# Shaping a helical minibinder against a SEC63 domain

The binder covers a mostly helical surface of a vertebrate SEC63 domain-containing protein. Leucine, valine, methionine and phenylalanine side chains form a nonpolar stretch there, bordered by lysines, an arginine and a glutamate. The binder, an 89-residue miniprotein, lays two helices across it.

Target sequence: MDKEVIKPTENGRLMAGYCISFETMKMFGTLNESETLQEMITLFSTSQEFSDIQLRVSEKRALNALNASKTHSTIRFPLSGKIKSGSMKVNCLIQAQLGCLPVTDFPLVQDTAKIFRIGLRLVKCYSDLQRSKKTLSSVLTALLLVQCFKAKLWENSLYVSRQLENIGECSIMLQLFTASLMTF

Starting binder sequence: GLNPAERREQRRRIKAVEDQIIDLAYEFADKLEELEDLSRRLRRARRAGSAAAARLARRIKRLSRRMLRIFRRIAALKRRVRRIAAEGQ

Computed backbone of the complex, before any changes:
């Protein structure tokens, strides 16, 4: 049986192809391959690629309301304590978008768009790295993350909504993808 | 249940099937991305009244049929994993 080896040049190829830092590739290499979607989103939010997204003092009230509210829906996996860092802001905005929570503050809307452009690169890079056949659970998580970031929806909301006939094939295939992969 | 040697063999058999599922899952994901691209192109062609719309619709249908075959193979392999796992009950 041939040994599968991840070579330095393969990591370099992925880094260049996706514009992902060495530090983030190193972080991917340390994962134990059993991480949940929640754990992966938390890890992605700390990546160097988001370092330019800083928490503004004026944003704390809105972000804390998304994180914890007594009257309305909050993010799916609340963060411990108050929002105090750029990485917590990134995590919160990812979850808010995936859960379709209202974010109306224009700077936060702009940051969210940037987060998903960067995030799509991160999850695709992570998914390609998992192609070395590590474990089934890590592969399924990686593939679901890609779909979540593309659709800007949680995995349990990727089900096909009723659509126009001319796009129904794609919606059906997304539903089948979710059903075949999520239930492992 | 199973003794330790039998459990190791069961895990080996499951792993072999899971590796096949992994390969098919990436193939399905690649084709889903292609399908999404074709769907965007079809919408543009229909809005423009382009003759390309019919060709794109046929490509989408053929791609969908191939993806359905992959889905069925994955479903069958999932059942096989369950059967192998149940042998240890």
């Amino acid at each position: 049986m041939d040994k599968e080896v991840i070579k330095p040049t393969e990591n370099g190829r992925l880094m260049a192809g996706y514009c992902i830092s060495f530090e983030t590739m190193k972080m991917f290499g340390t994962l134990n391959e059993s991480e949940t979607l929640q754990e992966m989103i938390t890890l992605f939010s700390t990546s160097q690629e988001f370092s330019d997204i800083q928490l503004r003092v004026s944003e704390k009230r809105a972000l804390n309301a998304l994180n914890a509210s007594k009257t309305h829906s909050t993010i799916r996996f609340p963060l411990s304590g108050k929002i105090k860092s750029g990485s917590m802001k990134v995590n919160c905005l990812i979850q808010a978008q995936l859960g379709c929570l209202p974010v109306t503050d224009f700077p936060l809307v702009q940051d969210t768009a940037k987060i998903f452009r960067i995030g799509l690169r991160l999850v695709k890079c992570y998914s390609d790295l998992q192609r070395s056949k590590k474990t089934l659970s890590s592969v399924l998580t990686a593939l679901l993350l890609v779909q979540c970031f593309k659709a800007k929806l949680w995995e349990n909301s990727l089900y096909v909504s009723r659509q126009l006939e001319n796009i129904g094939e794609c919606s059906i295939m997304l539903q089948l993808f979710t059903a075949s992969l999520m239930t492992f | 249940g199973l003794n330790p040697a039998e459990r190791r063999e069961q895990r080996r058999r499951i792993k072999a099937v899971e590796d096949q599922i992994i390969d098919l899952a990436y193939e399905f994901a690649d084709k889903l991305e292609e399908l999404e691209d074709l769907s965007r192109r079809l919408r543009r062609a229909r809005r423009a009244g382009s003759a390309a719309a019919a060709r794109l619709a046929r490509r989408i249908k053929r791609l969908s049929r191939r993806m359905l075959r992959i889905f069925r193979r994955i479903a069958a392999l999932k059942r096989r994993v369950r059967r192998i796992a149940a042998e240890g009950q």

Every structure and binding effect described here comes from computation, not from measurement.

At the start, the binder's first helix supplies most of the contacts, running from target Leu136 past Phe177 to Cys170. Its second helix reaches target Glu169, Met173, Leu176 and Phe184. Each step makes one replacement in the running best, which is initially the starting design.

## Step 1: S39N

Replacing Ser39 in the binder's first helix with asparagine is predicted to be advantageous. Serine only grazes target Cys170, and the larger amide does much the same. Elsewhere, binder Ile21 gains contact with target Leu136, while binder Lys78 loses its hydrogen bond to target Thr183. These small changes do not clearly explain the improvement. S39N is carried forward in the new running best.

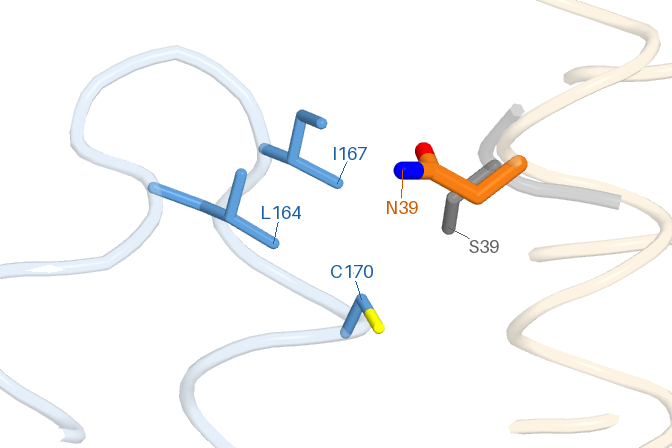
S39N near target Leu164, Ile167 and Cys170, with the old side chain in gray, the new one in orange and target residues in blue. Dashes in these pictures mark polar contacts in a single prediction; only those that persist from model to model count as bonds in the text.

## Step 2: L35T

With L35T, also in the first helix, predicted binding is weaker. Leucine rests against target Cys170 and Met173, whereas the shorter, more polar threonine reaches only Cys170. Binder Ile60 and Ser64 also lose their contacts with target Glu169, and binder Ile22 leaves target Thr135, although binder Phe71 gains contact with target Ser180. The cost may come from this wider loosening more than from the loss of Met173 alone. Leu35 stays.

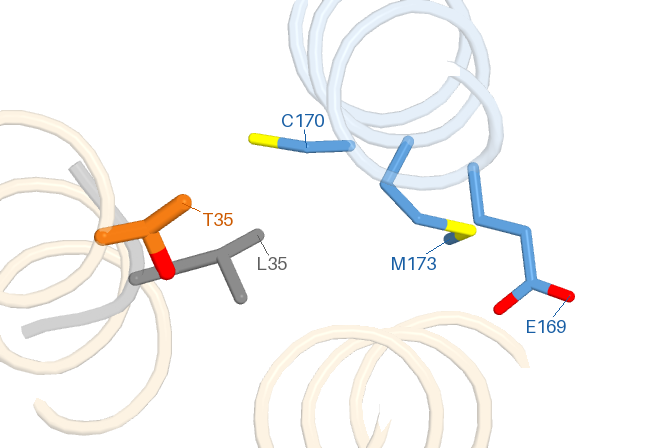
L35T with target Glu169, Cys170 and Met173.

## Step 3: K61R

K61R, in the second helix, is predicted to be tolerated, with no real gain or loss. Lysine lies against target Glu169 and forms a salt bridge with it. Arginine keeps the positive charge but makes no lasting contact with the target. The unchanged outcome suggests that this salt bridge contributes little, and the running best keeps its lysine.

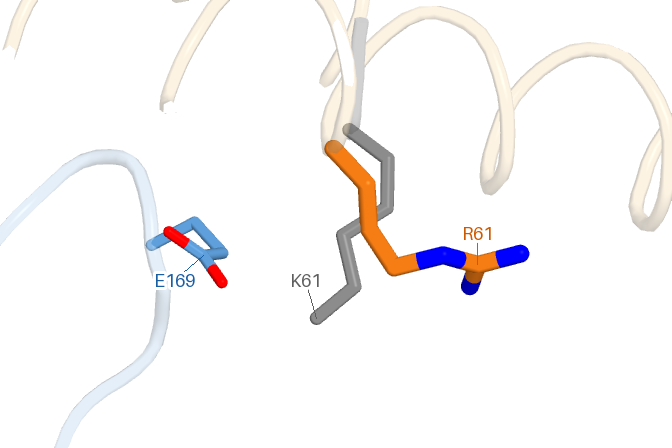
K61R with target Glu169.

## Step 4: E36F

The calculation disfavors E36F. Binder Glu36, in the first helix, forms a salt bridge with target Lys150 and touches Cys170. Phenylalanine cannot pair with a charge and lies against target Gln163 and Leu164 instead.

The binder also moves on the target. Its Leu35 and Ile60 reach target Ile167 and its Glu33 picks up Lys150, but the contacts of binder Ile22 with Thr135 and Ala29 with Phe177 disappear, as does the salt bridge from binder Asp30 to Arg131. The ring seems to gain nonpolar contact at the expense of the overall fit. Glu36 is retained.

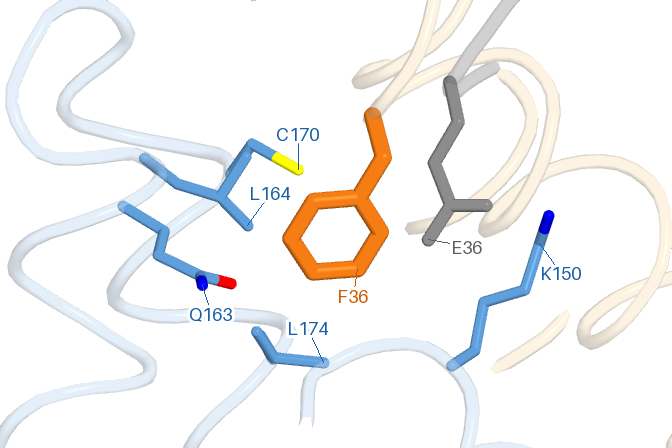
E36F with target Lys150, Gln163, Leu164, Cys170 and Leu174.

## Step 5: R43Q

R43Q leaves predicted binding essentially unchanged. In the running best, Arg43 of the first helix has no persistent contact with the target, and neither does the neutral glutamine, so there is probably little to lose here. Binder Glu33 gains a salt bridge to target Lys150, and binder Ile22 loses touch with target Thr135. The replacement is not adopted.

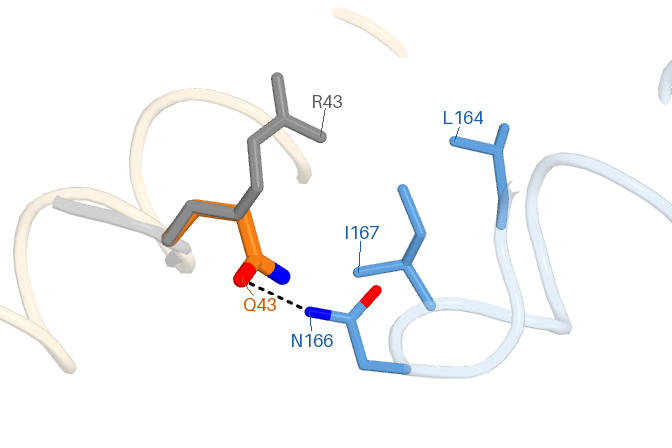
R43Q near target Leu164, Asn166 and Ile167.

## Step 6: A25L

The A25L variant is predicted to bind more tightly. Alanine's methyl group, on the first helix, only brushes target Leu143 and Phe177. Leucine reaches farther and settles against target Leu143 and Leu181, probably filling nonpolar space that alanine leaves open. Burying hydrocarbon against hydrocarbon shields both from water, which is generally favorable.

Binder Glu33 also gains a salt bridge to target Lys150 and binder Lys78 regains its hydrogen bond to Thr183, while binder Ile21 loses contact with Leu136. The running best now carries S39N and A25L.

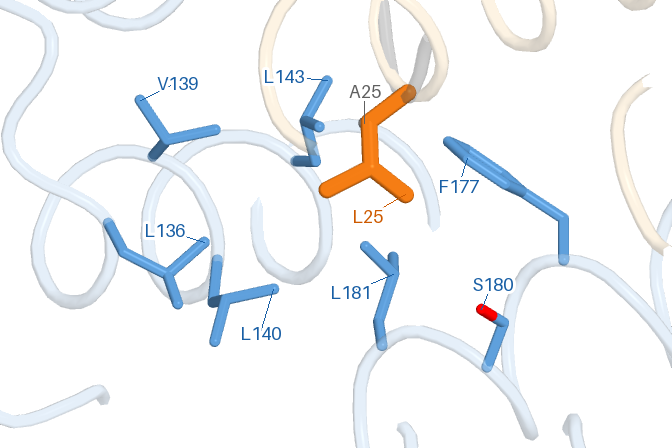
A25L among target Leu136, Val139, Leu140, Leu143, Phe177, Ser180 and Leu181.

## Step 7: L25F

Enlarging the same residue with L25F is neither favored nor disfavored by the calculation. Phenylalanine keeps the contacts with target Leu143 and Leu181 and adds Leu140, Phe177, Ser180 and Phe184. Binder Lys78 gains a hydrogen bond to Ser180, but binder Leu32 loses contact with Phe177. The pocket apparently has room for a ring, yet leucine may already capture most of the benefit of filling it. Leu25 remains.

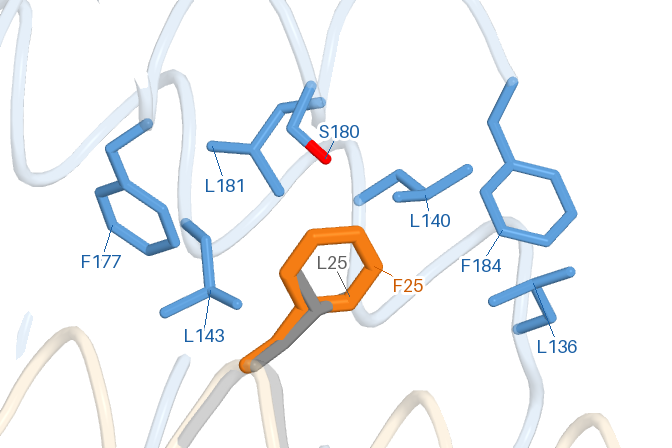
L25F among target Leu140, Leu143, Phe177, Ser180, Leu181 and Phe184.

## Step 8: K78Y

K78Y, in the second helix, is level with the running best by the score. Lysine lies against target Phe184 and forms hydrogen bonds to Thr183 and the backbone of Ser180. Tyrosine preserves the Phe184 contact and the backbone bond but not the bond to Thr183. Elsewhere, binder Arg43 forms a salt bridge with target Glu165, and binder Ile21 leaves Phe184. With no net predicted gain, Lys78 stays.

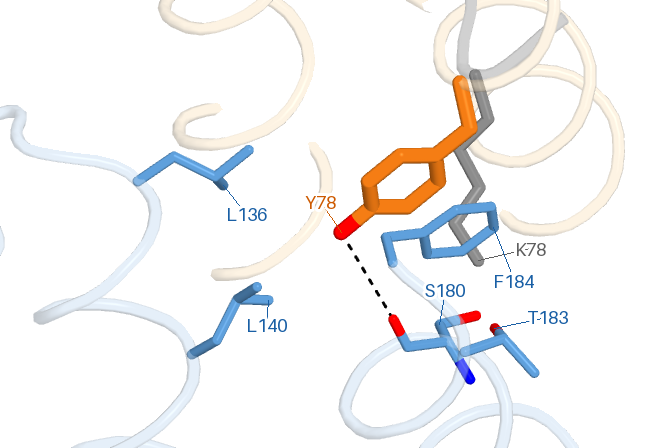
K78Y with target Ser180, Thr183 and Phe184.

## Step 9: K78S

The much smaller replacement K78S is also predicted to be tolerated. Serine still touches target Phe184 but makes neither of lysine's hydrogen bonds. Since lysine, tyrosine and serine fare alike, those bonds seem dispensable, perhaps because water can satisfy the same polar groups. The running best is unchanged.

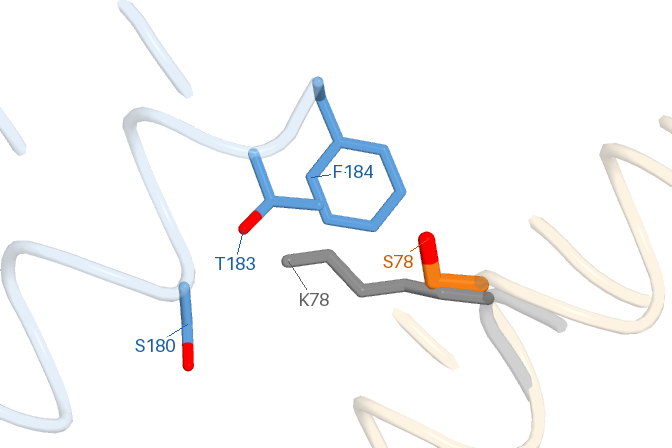
K78S with target Ser180, Thr183 and Phe184.

## Step 10: K61H

Predicted binding holds steady with K61H. Histidine, usually uncharged at neutral pH, turns the salt bridge to target Glu169 into a hydrogen bond, and binder Ser64 loses its own hydrogen bond to that glutamate. The polar contacts around Glu169 can apparently be rearranged at little cost. Histidine is not carried forward.

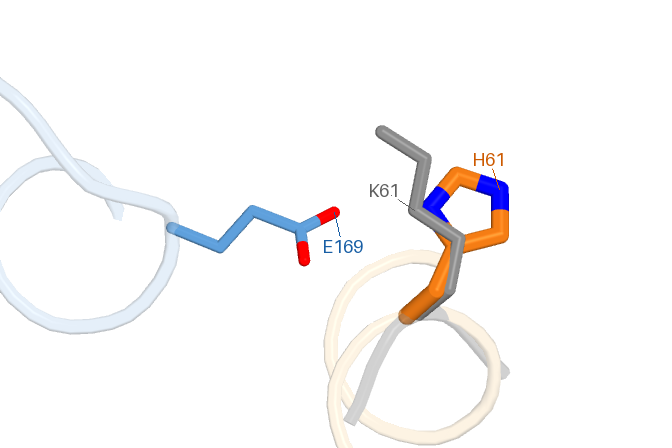
K61H with target Glu169.

## Step 11: K61M

K61M likewise makes no appreciable difference to predicted binding. Methionine is long and flexible like lysine, but uncharged, so it rests against target Glu169 without a salt bridge. Together with arginine and histidine, it suggests that binder position 61 needs no particular interaction with this glutamate. Lysine remains in place.

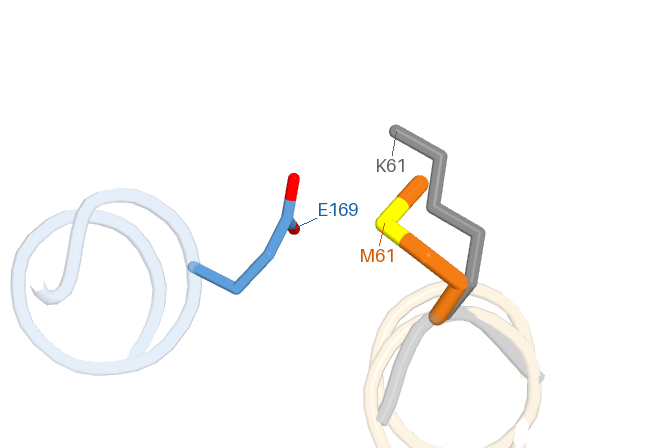
K61M with target Glu169.

## Step 12: I60L

The calculation is indifferent to I60L in the second helix. Isoleucine and leucine have the same size and differ in where they branch, and both lie against target Glu169. Binder Glu36 loses its contact with target Cys170, with no evident penalty. Either shape appears to serve, and Ile60 is kept.

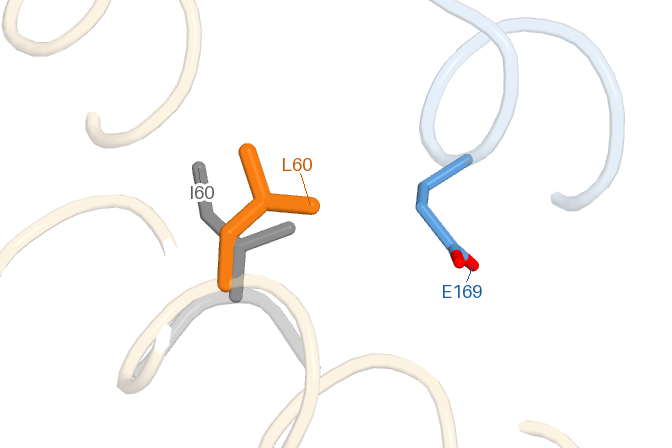
I60L with target Glu169.

## Step 13: D30Y

D30Y, in the first helix, is predicted to be tolerated without being advantageous. Aspartate forms a salt bridge with target Arg131, and tyrosine substitutes a hydrogen bond. Binder Asp23 also loses its salt bridge to target Lys134, and binder Tyr26 its hydrogen bond to the backbone of Arg131. A neutral polar partner for the arginine therefore seems sufficient. The running best keeps Asp30.

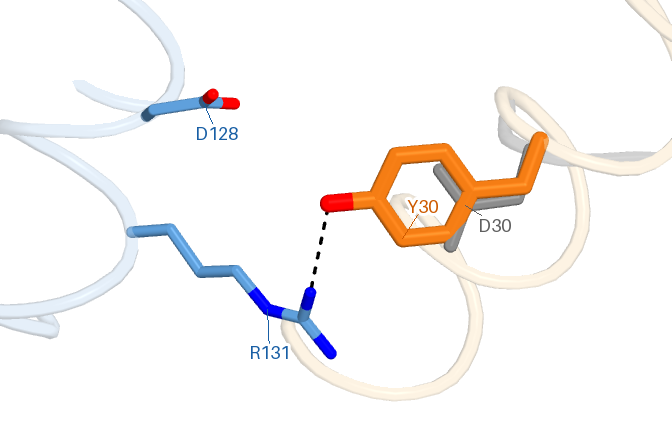
D30Y with target Asp128 and Arg131.

## Step 14: L35N

L35N is predicted to bind about as tightly as the running best. Asparagine only skims target Cys170 and Met173, where leucine sits snugly. Binder Phe28 also loses contact with Met173, and binder Lys61 loses its salt bridge to Glu169.

Threonine here was predicted to be damaging, so a simple need for nonpolar bulk cannot explain both results. Threonine's branching next to the backbone may suit the helix less well, but it was also tried before A25L, and the contacts do not settle the matter. Leu35 stays.

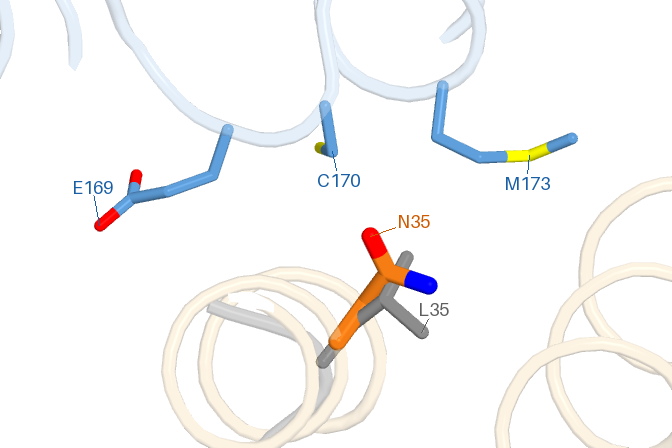
L35N with target Glu169, Cys170 and Met173.

## Step 15: E18D

Shortening an acidic side chain of the first helix with E18D has a neutral predicted effect. Glutamate and aspartate both touch target Leu136 and neither forms a salt bridge, so the extra reach probably matters little. Farther along the helix, binder Leu32 loses contact with target Phe177. The replacement is set aside.

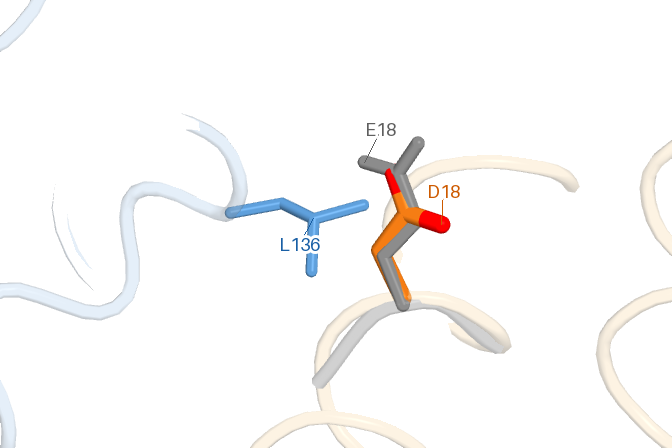
E18D with target Leu136.

## Step 16: A29H

By the score, A29H is neither superior nor inferior. Alanine, in the first helix, contacts target Phe177, and the histidine ring extends that contact to Leu143. Binder Glu33 meanwhile loses its salt bridge to target Lys150. There seems to be room for a larger residue, though a polar ring may gain little from these nonpolar neighbors. Ala29 is retained.

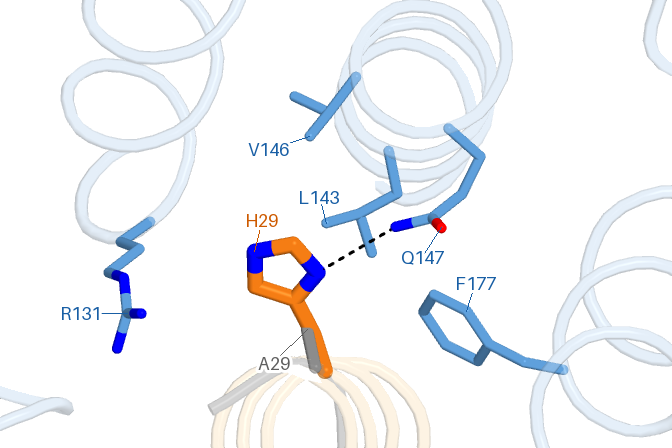
A29H with target Arg131, Leu143, Val146, Gln147 and Phe177.

## Step 17: L2F

With L2F, predicted binding stays where it was. This position lies in a loop at the binder's N-terminus, and neither leucine nor phenylalanine engages the target consistently. Added nonpolar surface presumably cannot help without a partner to bury it against. The running best does not change.

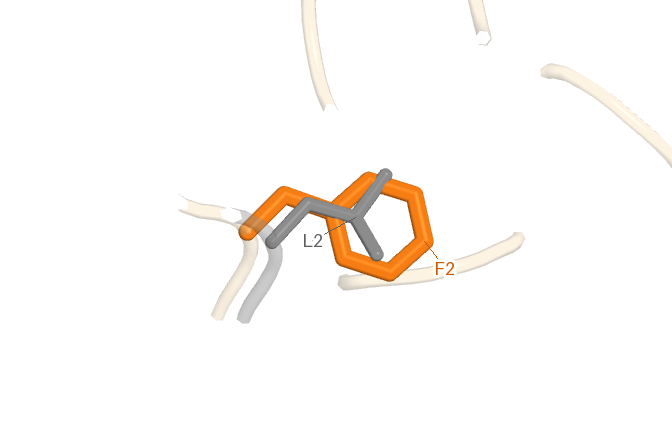
L2F, with no target residue close enough to be drawn.

## Step 18: Y26E

Y26E, in the first helix, is predicted to be damaging. Tyrosine lies against target Ser127, Arg131, Val139 and Leu143 and forms hydrogen bonds to the backbone of Ser127 and Arg131. Glutamate keeps only a contact with Arg131 and, despite its opposite charge, forms no salt bridge. The likely cause of the decline is the combined loss of the ring's nonpolar contacts and the backbone bonds. Tyr26 stays.

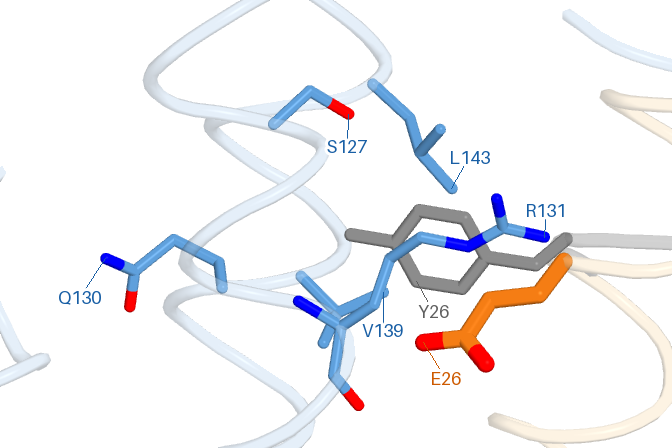
Y26E with target Ser127, Gln130, Arg131, Val139 and Leu143.

## The resulting design

The best design overall carries S39N and A25L. It is far superior to the starting design by the score, and its interface is predicted with confidence.

Final binder sequence: GLNPAERREQRRRIKAVEDQIIDLLYEFADKLEELEDLNRRLRRARRAGSAAAARLARRIKRLSRRMLRIFRRIAALKRRVRRIAAEGQ

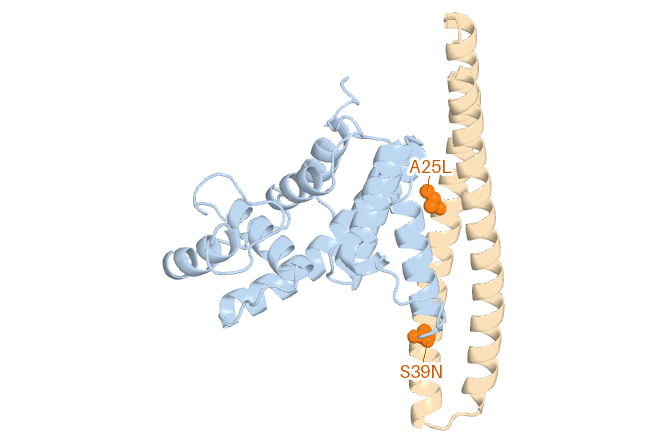
The whole final complex, with the target in pale blue, the binder in pale orange and the side chains changed by S39N and A25L as orange spheres.

## What this target wants from a binder

The predictions favor a nonpolar face on the first helix, with a large hydrophobic residue at binder position 25 against target Leu143 and Leu181. Leucine is enough, and phenylalanine does about as well. Beside it, they favor Tyr26, whose ring covers target Val139 and Leu143 while the residue also bonds to the target backbone. Binder Ile21, Ile22, Phe28, Leu32, Met67 and Phe71 complete the modelled nonpolar interface, although none was varied.

Toward target Lys150 and Cys170, the calculation prefers glutamate to phenylalanine at binder position 36, and asparagine to serine at 39, the latter for unclear reasons. Position 35 accepts leucine or asparagine. Positions 2, 18, 29, 30, 43, 60, 61 and 78 tolerate the replacements tried, which suggests that several modelled salt bridges and hydrogen bonds are individually optional.

The predictions argue against leaving position 25 as small as alanine, and against glutamate at 26, threonine at 35 and phenylalanine at 36. They favor filling the nonpolar pocket while preserving how the binder sits, and extra contacts alone do not reliably strengthen predicted binding.